# Minibinder variants against a DUF177 domain-containing protein from Bacteroidales

Target sequence: MPKGRSLLELSFGREFFDSFGNSEVLDADLKAVLHVDNHSLTVDVACEISGSVTVECDRCLEDLEIPVETSFEESYAPQTDELDLSQDIYDYILVSLPMQRVHPDGGCNGETIKYLSK

Starting binder sequence: NDNRKYFFYLEALGISMWVTMAEFQAMVEEARRQLLEGRRQGDEEAYEMYRDIFIRARAFAAYILRYLQ

Folding the sequences together gives this model.
Amino acid sequence: MPKGRSLLELSFGREFFDSFGNSEVLDADLKAVLHVDNHSLTVDVACEISGSVTVECDRCLEDLEIPVETSFEESYAPQTDELDLSQDIYDYILVSLPMQRVHPDGGCNGETIKYLSK
Amino acid sequence: NDNRKYFFYLEALGISMWVTMAEFQAMVEEARRQLLEGRRQGDEEAYEMYRDIFIRARAFAAYILRYLQ
């Protein structure tokens, strides 16, 4: 990686999730903006991730689009001159998704009872 | 109702507990925090453990919503 500051923009579709063996994400339209600062011994990365993924609604099993808005800052001390952030990006996206994935009030096809927050 | 308890089980880590939905959600939030902290600190054992808990908890949450609620 070049020494000094860099800006990278990456796009992620369903294929990104397929490569990690994830069958839960049916479709994805995500963008990551990476601010990389290479200090030779350490590399500082600030990553901003935005867009959406499509999953099955846990209640009605129809498609549910979930907005994704997350970011991270990490410092790395790579043992080589290469730095692969794919796993970190995947992990931050994955943990940003809600545990309960349901359409908002009355949004499910076929009348779903919204008592999950009781 | 919100006071119902559900049996959460993850054999690989010897985890077995009865939880309300509120207790389960708190467990999930802690697992998420610990997963990210483990990744950040380079603690691969902690990272893998909490990742497994998080994945199992997600599957459990979906099962509850689909079949037990």

All structures and changes in binding described here were computed predictions, not laboratory measurements.

## Around the binder's salt bridges

The first variant made two mutations in helix 2 of the starting binder, the initial baseline: R to E at position 58 and L to N at position 65. R58 had formed salt bridges with target E24 and D58, hydrogen-bonded to the backbone of target M99 and lain against M99 and R101, while L65 had rested on target D58 and Q100. The pair was predicted to be strongly deleterious and was dropped. No reliable bound structure emerged. A carboxylate facing two acidic residues would probably be repelled, although the effects of the two mutations could not be separated.

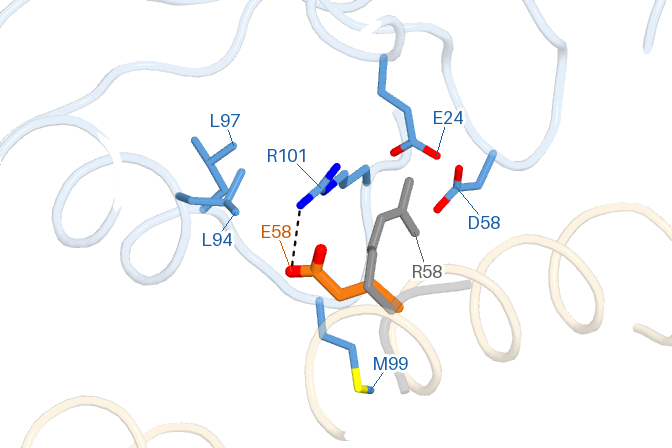
R to E at binder position 58 near target E24, D58, M99 and R101, with the old side chain in gray, the new one in orange and target residues in blue. Throughout, dashed lines are the polar contacts of just the one model drawn; the discussion ignores those that don't recur across predictions.

In helix 1, R to M at position 39 replaced a side chain that had leaned on target Q87 and formed a salt bridge with D88. This was predicted to be deleterious, so the baseline stood. The binder's placement became uncertain. Methionine keeps much of arginine's length, but its lack of a polar partner for D88 may have mattered.

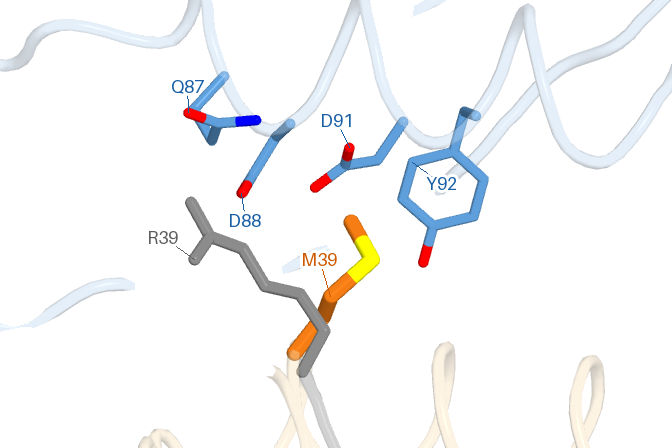
R to M at binder position 39, with target Q87, D88, D91 and Y92.

The same arginine, with its contacts to target Q87 and D88, was next changed by R to F at position 39. The prediction was again deleterious, and R39 stayed. The complex could not be modelled with confidence, but phenylalanine also lacks a group to pair with a carboxylate, which suggested that nonpolar bulk was a poor substitute here.

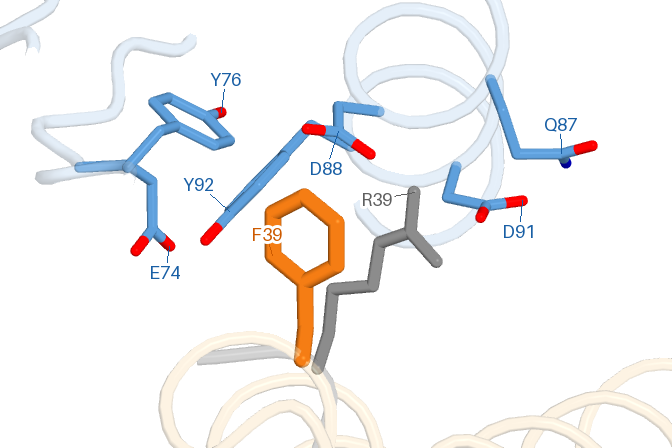
R to F at binder position 39, among target residues including Q87, D88, D91 and Y92.

L to R at position 36 altered a residue that had sat against target Y92 and V95. Predicted to be deleterious, the variant was set aside. It gave no dependable contacts to inspect. A likely reason was the cost of stripping water from a charged group to place it on a hydrophobic face of the target helix.

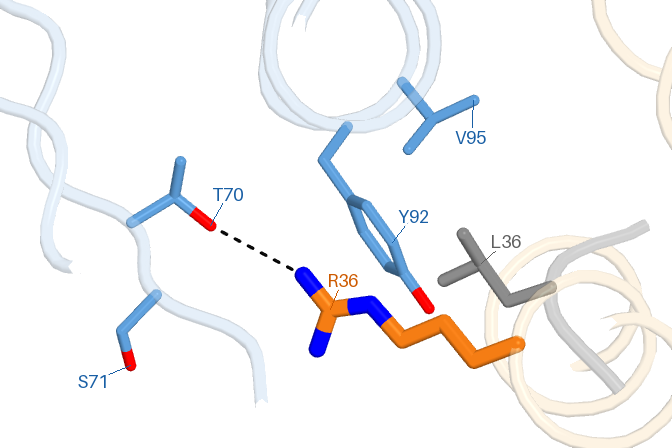
L to R at binder position 36, with target T70, S71, Y92 and V95.

The next mutation was R to N at position 40, where arginine had lain along target E74, a strand residue, and formed a salt bridge with it. It was predicted to be deleterious and was not kept. The bound arrangement was unclear, though asparagine is shorter and uncharged and could not have reproduced that salt bridge.

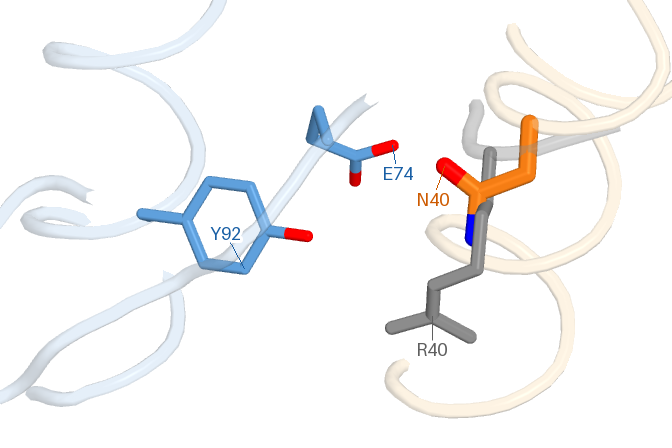
R to N at binder position 40, beside target E74 and Y92.

L to V at position 65 changed the helix 2 leucine that had touched target D58 and Q100. This variant was predicted to be strongly beneficial and became the baseline. Valine kept both contacts and also met target R59 and V102. Because a smaller side chain reached more of the target, it may have let the helix settle closer to these loops. The earlier asparagine at this position had come with a charge reversal, so it offered no clean comparison.

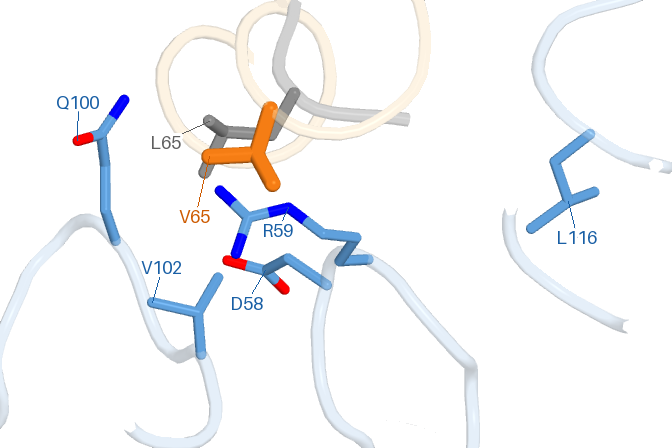
L to V at binder position 65, with target D58, R59, Q100, V102 and L116.

With V65 in place, L to I at position 36 was combined with R to Y at position 40. L36 had contacted target Y92 and V95, and R40 had paired with target E74 while also, in this baseline, hydrogen-bonding to Y92. The combination was predicted to be strongly deleterious, and neither mutation was retained. I36 touched Y92 but no longer V95. Y40 stayed against E74 and hydrogen-bonded to the backbone of target S75, but the salt bridge and the bond to Y92 were gone. The thinner hydrophobic contact, the lost polar interactions or both could have been responsible.

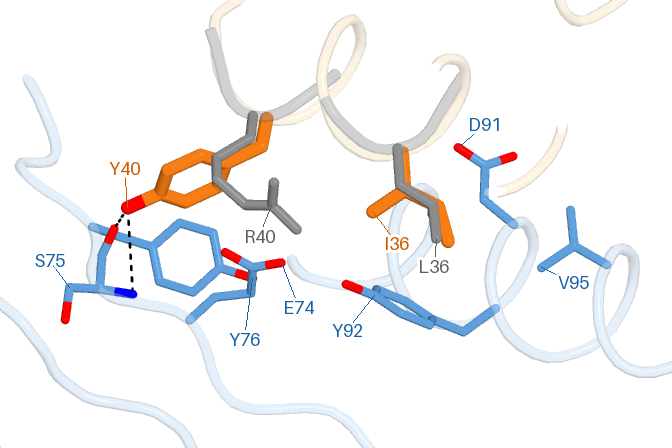
R to Y at binder position 40 and L to I at position 36, with target residues including E74, S75, Y92 and V95.

## The nonpolar contacts at target V95, M99 and L61

Two helix 1 mutations came together: V to Y at position 28 and R to G at position 32. V28 had touched target M99, and R32 had lain against target V95 and hydrogen-bonded to its backbone. The pair was predicted to be beneficial, and both entered the baseline. Y28 covered target P98 and M99 and hydrogen-bonded to the backbone of L97, whereas G32 only grazed V95. Elsewhere, binder Q25 gained contact with target M99 and binder L36 with target D91, while binder F54 lost M99 and binder V65 lost V102. An aromatic ring suits proline and methionine surfaces, and glycine may have made room for it, but neither mutation was examined alone.

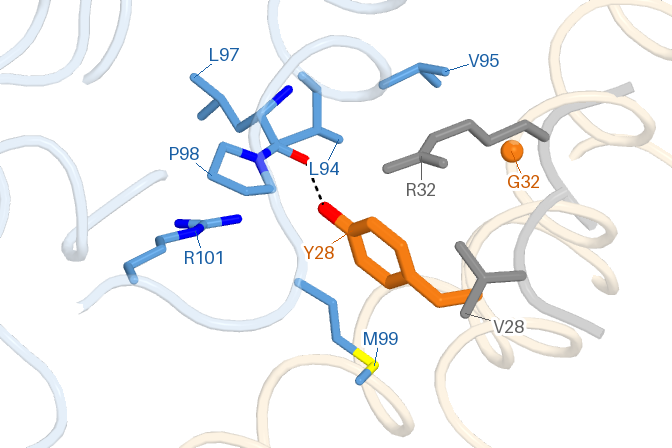
V to Y at binder position 28 and R to G at position 32, with target residues including V95, L97, P98 and M99.

F to L at position 54 replaced a helix 2 ring that had rested on target L94 and V95. The change was predicted to be neutral, and F54 was kept. Leucine made only faint contact with V95. Binder Y28 also lost its contacts with target L97 and P98, and binder L35 lost V95. The contacts did not explain why these losses cost so little.

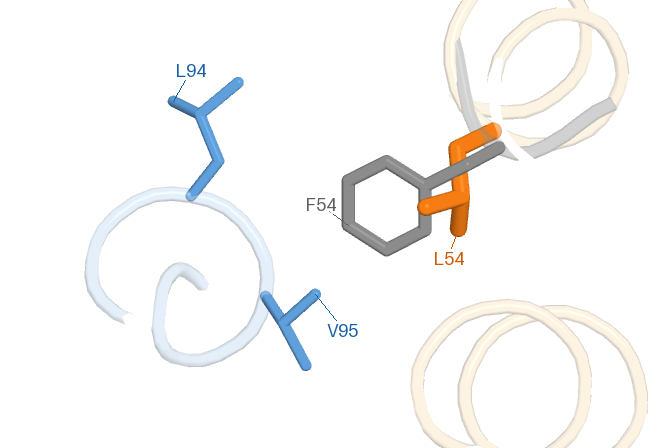
F to L at binder position 54, next to target L94 and V95.

Near the end of helix 2, R to Y at position 66 exchanged an arginine that by then only brushed target D58 and L116. The predicted effect was neutral, leaving the baseline unchanged. Tyrosine lay against target L61. The salt bridge that R66 had made with D58 in the starting design was already absent, so there was probably little to lose.

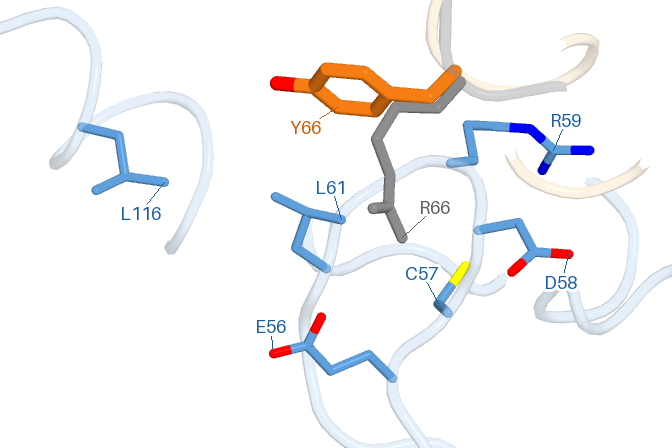
R to Y at binder position 66, with target residues including D58, L61 and L116.

F to L at position 24 changed one of the helix 1 residues resting on target M99. It was predicted to be beneficial and was carried into the baseline. Leucine preserved the contact, and binder M21 now reached M99 as well. The smaller hydrophobic side chain may have allowed its neighbours to close more snugly around the target methionine.

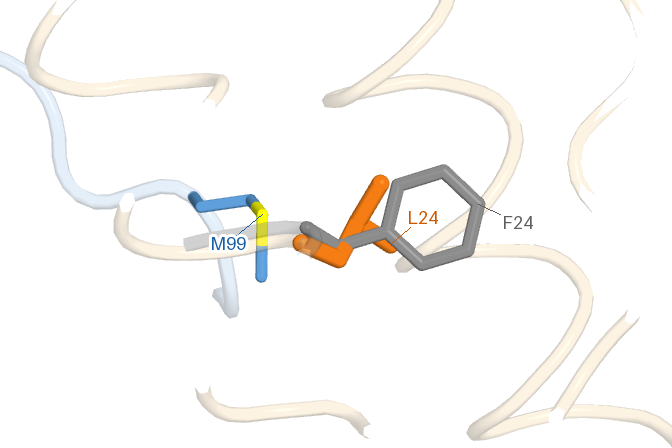
F to L at binder position 24, beside target M99.

Another variant joined Y to F at position 28 with L to M at position 36. Y28 had covered target P98 and M99 and bonded to the L97 backbone, and L36 had touched target D91, Y92 and V95. Together the mutations were predicted to be neutral and were not adopted. F28 kept the ring contacts without the hydrogen bond, M36 kept all of leucine's partners, and binder L35 lost contact with D91. Unless the two mutations offset each other, the tyrosine hydroxyl contributed little.

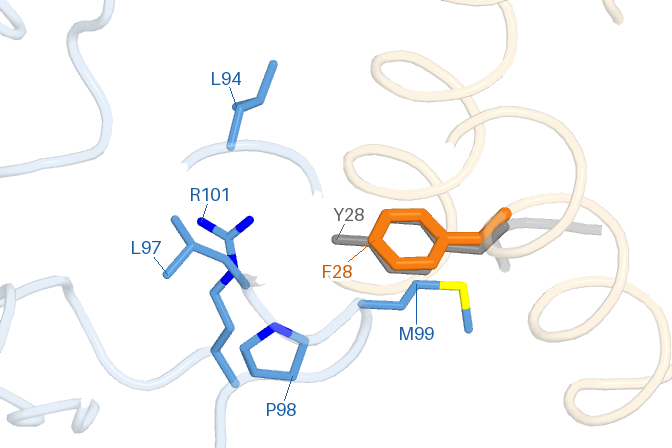
Y to F at binder position 28, with target L94, L97, P98, M99 and R101.

## Along the target helix and the surrounding loops

L to F at position 36 was paired with A to K at position 62. The leucine had sat on target D91, Y92 and V95, while the alanine had scarcely reached target D58. This variant was predicted to be neutral, and the baseline held. F36 met the same residues as leucine, and K62 lay along D58 and formed a salt bridge with target E24. Binder R39 added packing against target D88, while binder L35 lost V95. The new salt bridge brought no evident net gain, perhaps because binder R58 already engaged E24.

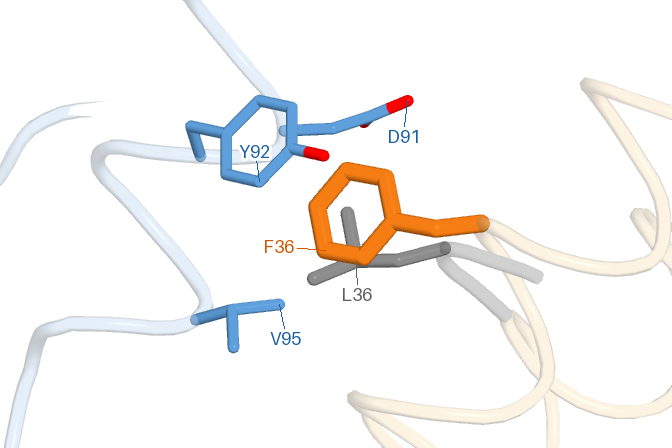
L to F at binder position 36, with target D91, Y92 and V95.

R to H at position 39 replaced the arginine that still leaned on target Q87 and paired with D88. Histidine was predicted to be neutral, and arginine remained. H39 kept the Q87 contact and made a hydrogen bond to D88. Set beside methionine and phenylalanine, this suggested that a polar partner for D88 mattered more than a full positive charge, although those two had been tried on an earlier baseline.

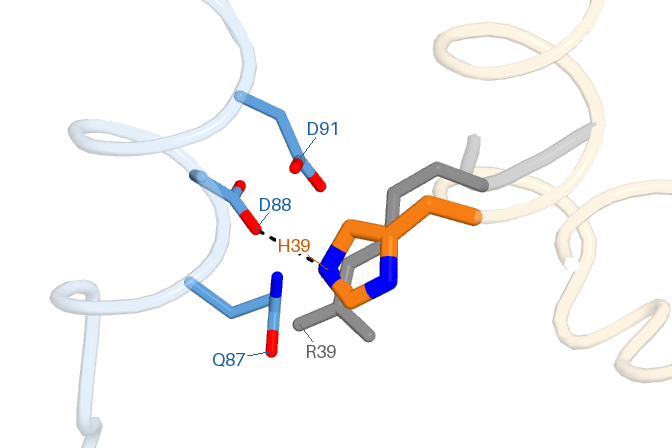
R to H at binder position 39, near target Q87, D88 and D91.

Q to E at position 25 came with Y to F at position 28. Both old residues had touched target M99, and Y28 had also contacted P98 and the L97 backbone. The outcome was predicted to be neutral, so neither was kept. E25 still lay against M99, and F28 still covered P98 and M99. The hydrogen bond to L97 had again disappeared without a net penalty, strengthening the inference that it was dispensable.

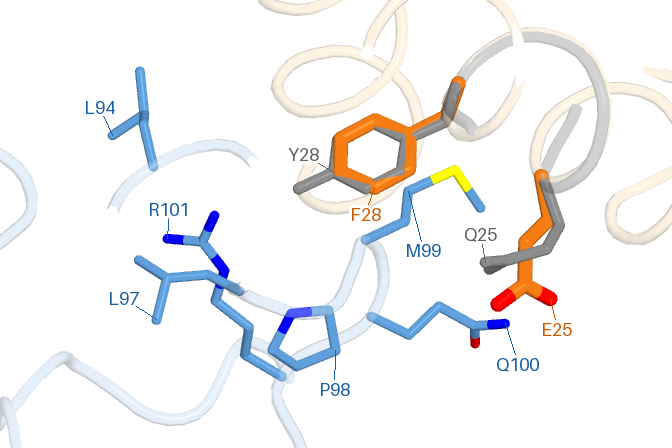
Y to F at binder position 28 and Q to E at position 25, with target residues including L97, P98 and M99.

E to R at position 44 reversed the charge of a helix 2 residue that had made no consistent contact with the target. The reversal was predicted to be neutral and was left out. Arginine found no lasting partner either, presumably because the position lay too far from the target surface.

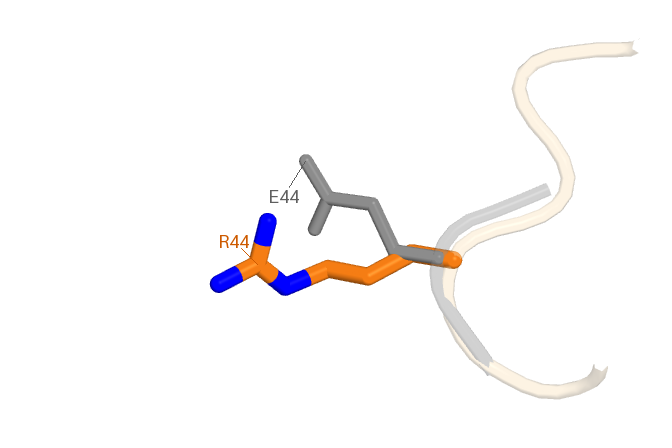
E to R at binder position 44, with no target residue near enough to be drawn.

A to Y at position 62 put a ring where alanine had only just touched target D58. Its effect was predicted to be neutral, and A62 stayed. Tyrosine settled against D58, but an aromatic ring probably gains little from lying on a carboxylate. Like the lysine variant, it pointed to a position with room to spare and little to gain.

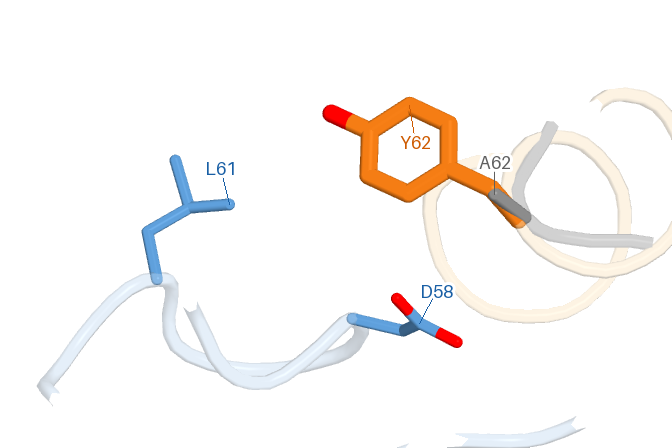
A to Y at binder position 62, beside target D58 and L61.

L to V at position 36 was tried with R to L at position 66. L36 had contacted target D91, Y92 and V95, and R66 in this baseline had rested on target L61. The pair was predicted to be neutral and was not carried forward. V36 lost D91 but held Y92 and V95, and L66 maintained the L61 contact. Since valine branches like isoleucine, branching alone seemed an unlikely explanation for the earlier result with I36 and Y40, though the baselines differed.

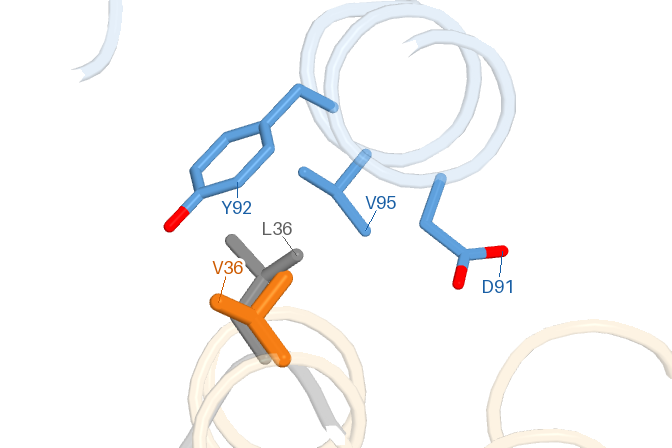
L to V at binder position 36, with target D91, Y92 and V95.

## The whole interface

The best design overall carried F to L at position 24, V to Y at position 28, R to G at position 32 and L to V at position 65. Together these were predicted to be strongly beneficial relative to the start, and the interface was modelled with confidence.

Final binder sequence: NDNRKYFFYLEALGISMWVTMAELQAMYEEAGRQLLEGRRQGDEEAYEMYRDIFIRARAFAAYIVRYLQ

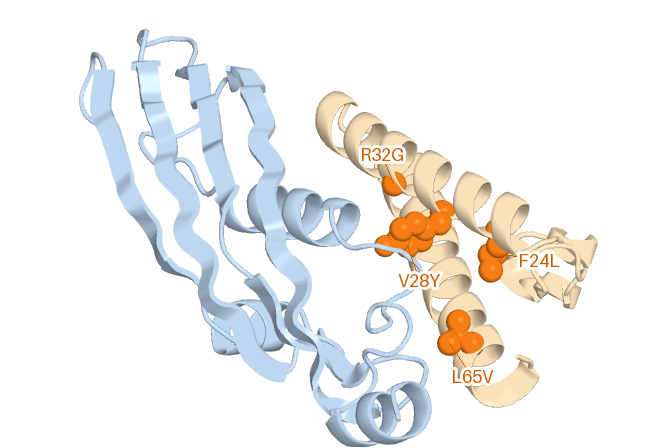
The whole final complex, with the target in pale blue, the binder in pale orange and the side chains that differ from the start as orange spheres.

The predictions favored a largely hydrophobic centre built around target M99 and V95. Binder M21, L24, Q25, Y28 and A61 surrounded M99, with leucine preferred over phenylalanine at position 24. An aromatic residue at 28 was favored together with glycine at 32, and its hydroxyl appeared optional. Binder L35, L36 and F54 covered V95, and binder Y47 hydrogen-bonded to nearby target Q87 and D91, though positions 35 and 47 were never varied. Position 36 suited nonpolar side chains that reached both Y92 and V95, while position 65 did much better with compact valine than with leucine.

Around that centre, the predictions favored partners for the target's acidic residues: arginine or histidine at binder position 39 for D88, arginine at 40 for E74 and, on the evidence of one paired variant, arginine at 58 for E24 and D58. They argued against a nonpolar residue at 39, arginine at 36, loss of the positive charge at 40 and probably an acid at 58. Binder positions 44, 62 and 66 tolerated the substitutions tried, with no predicted gain in binding.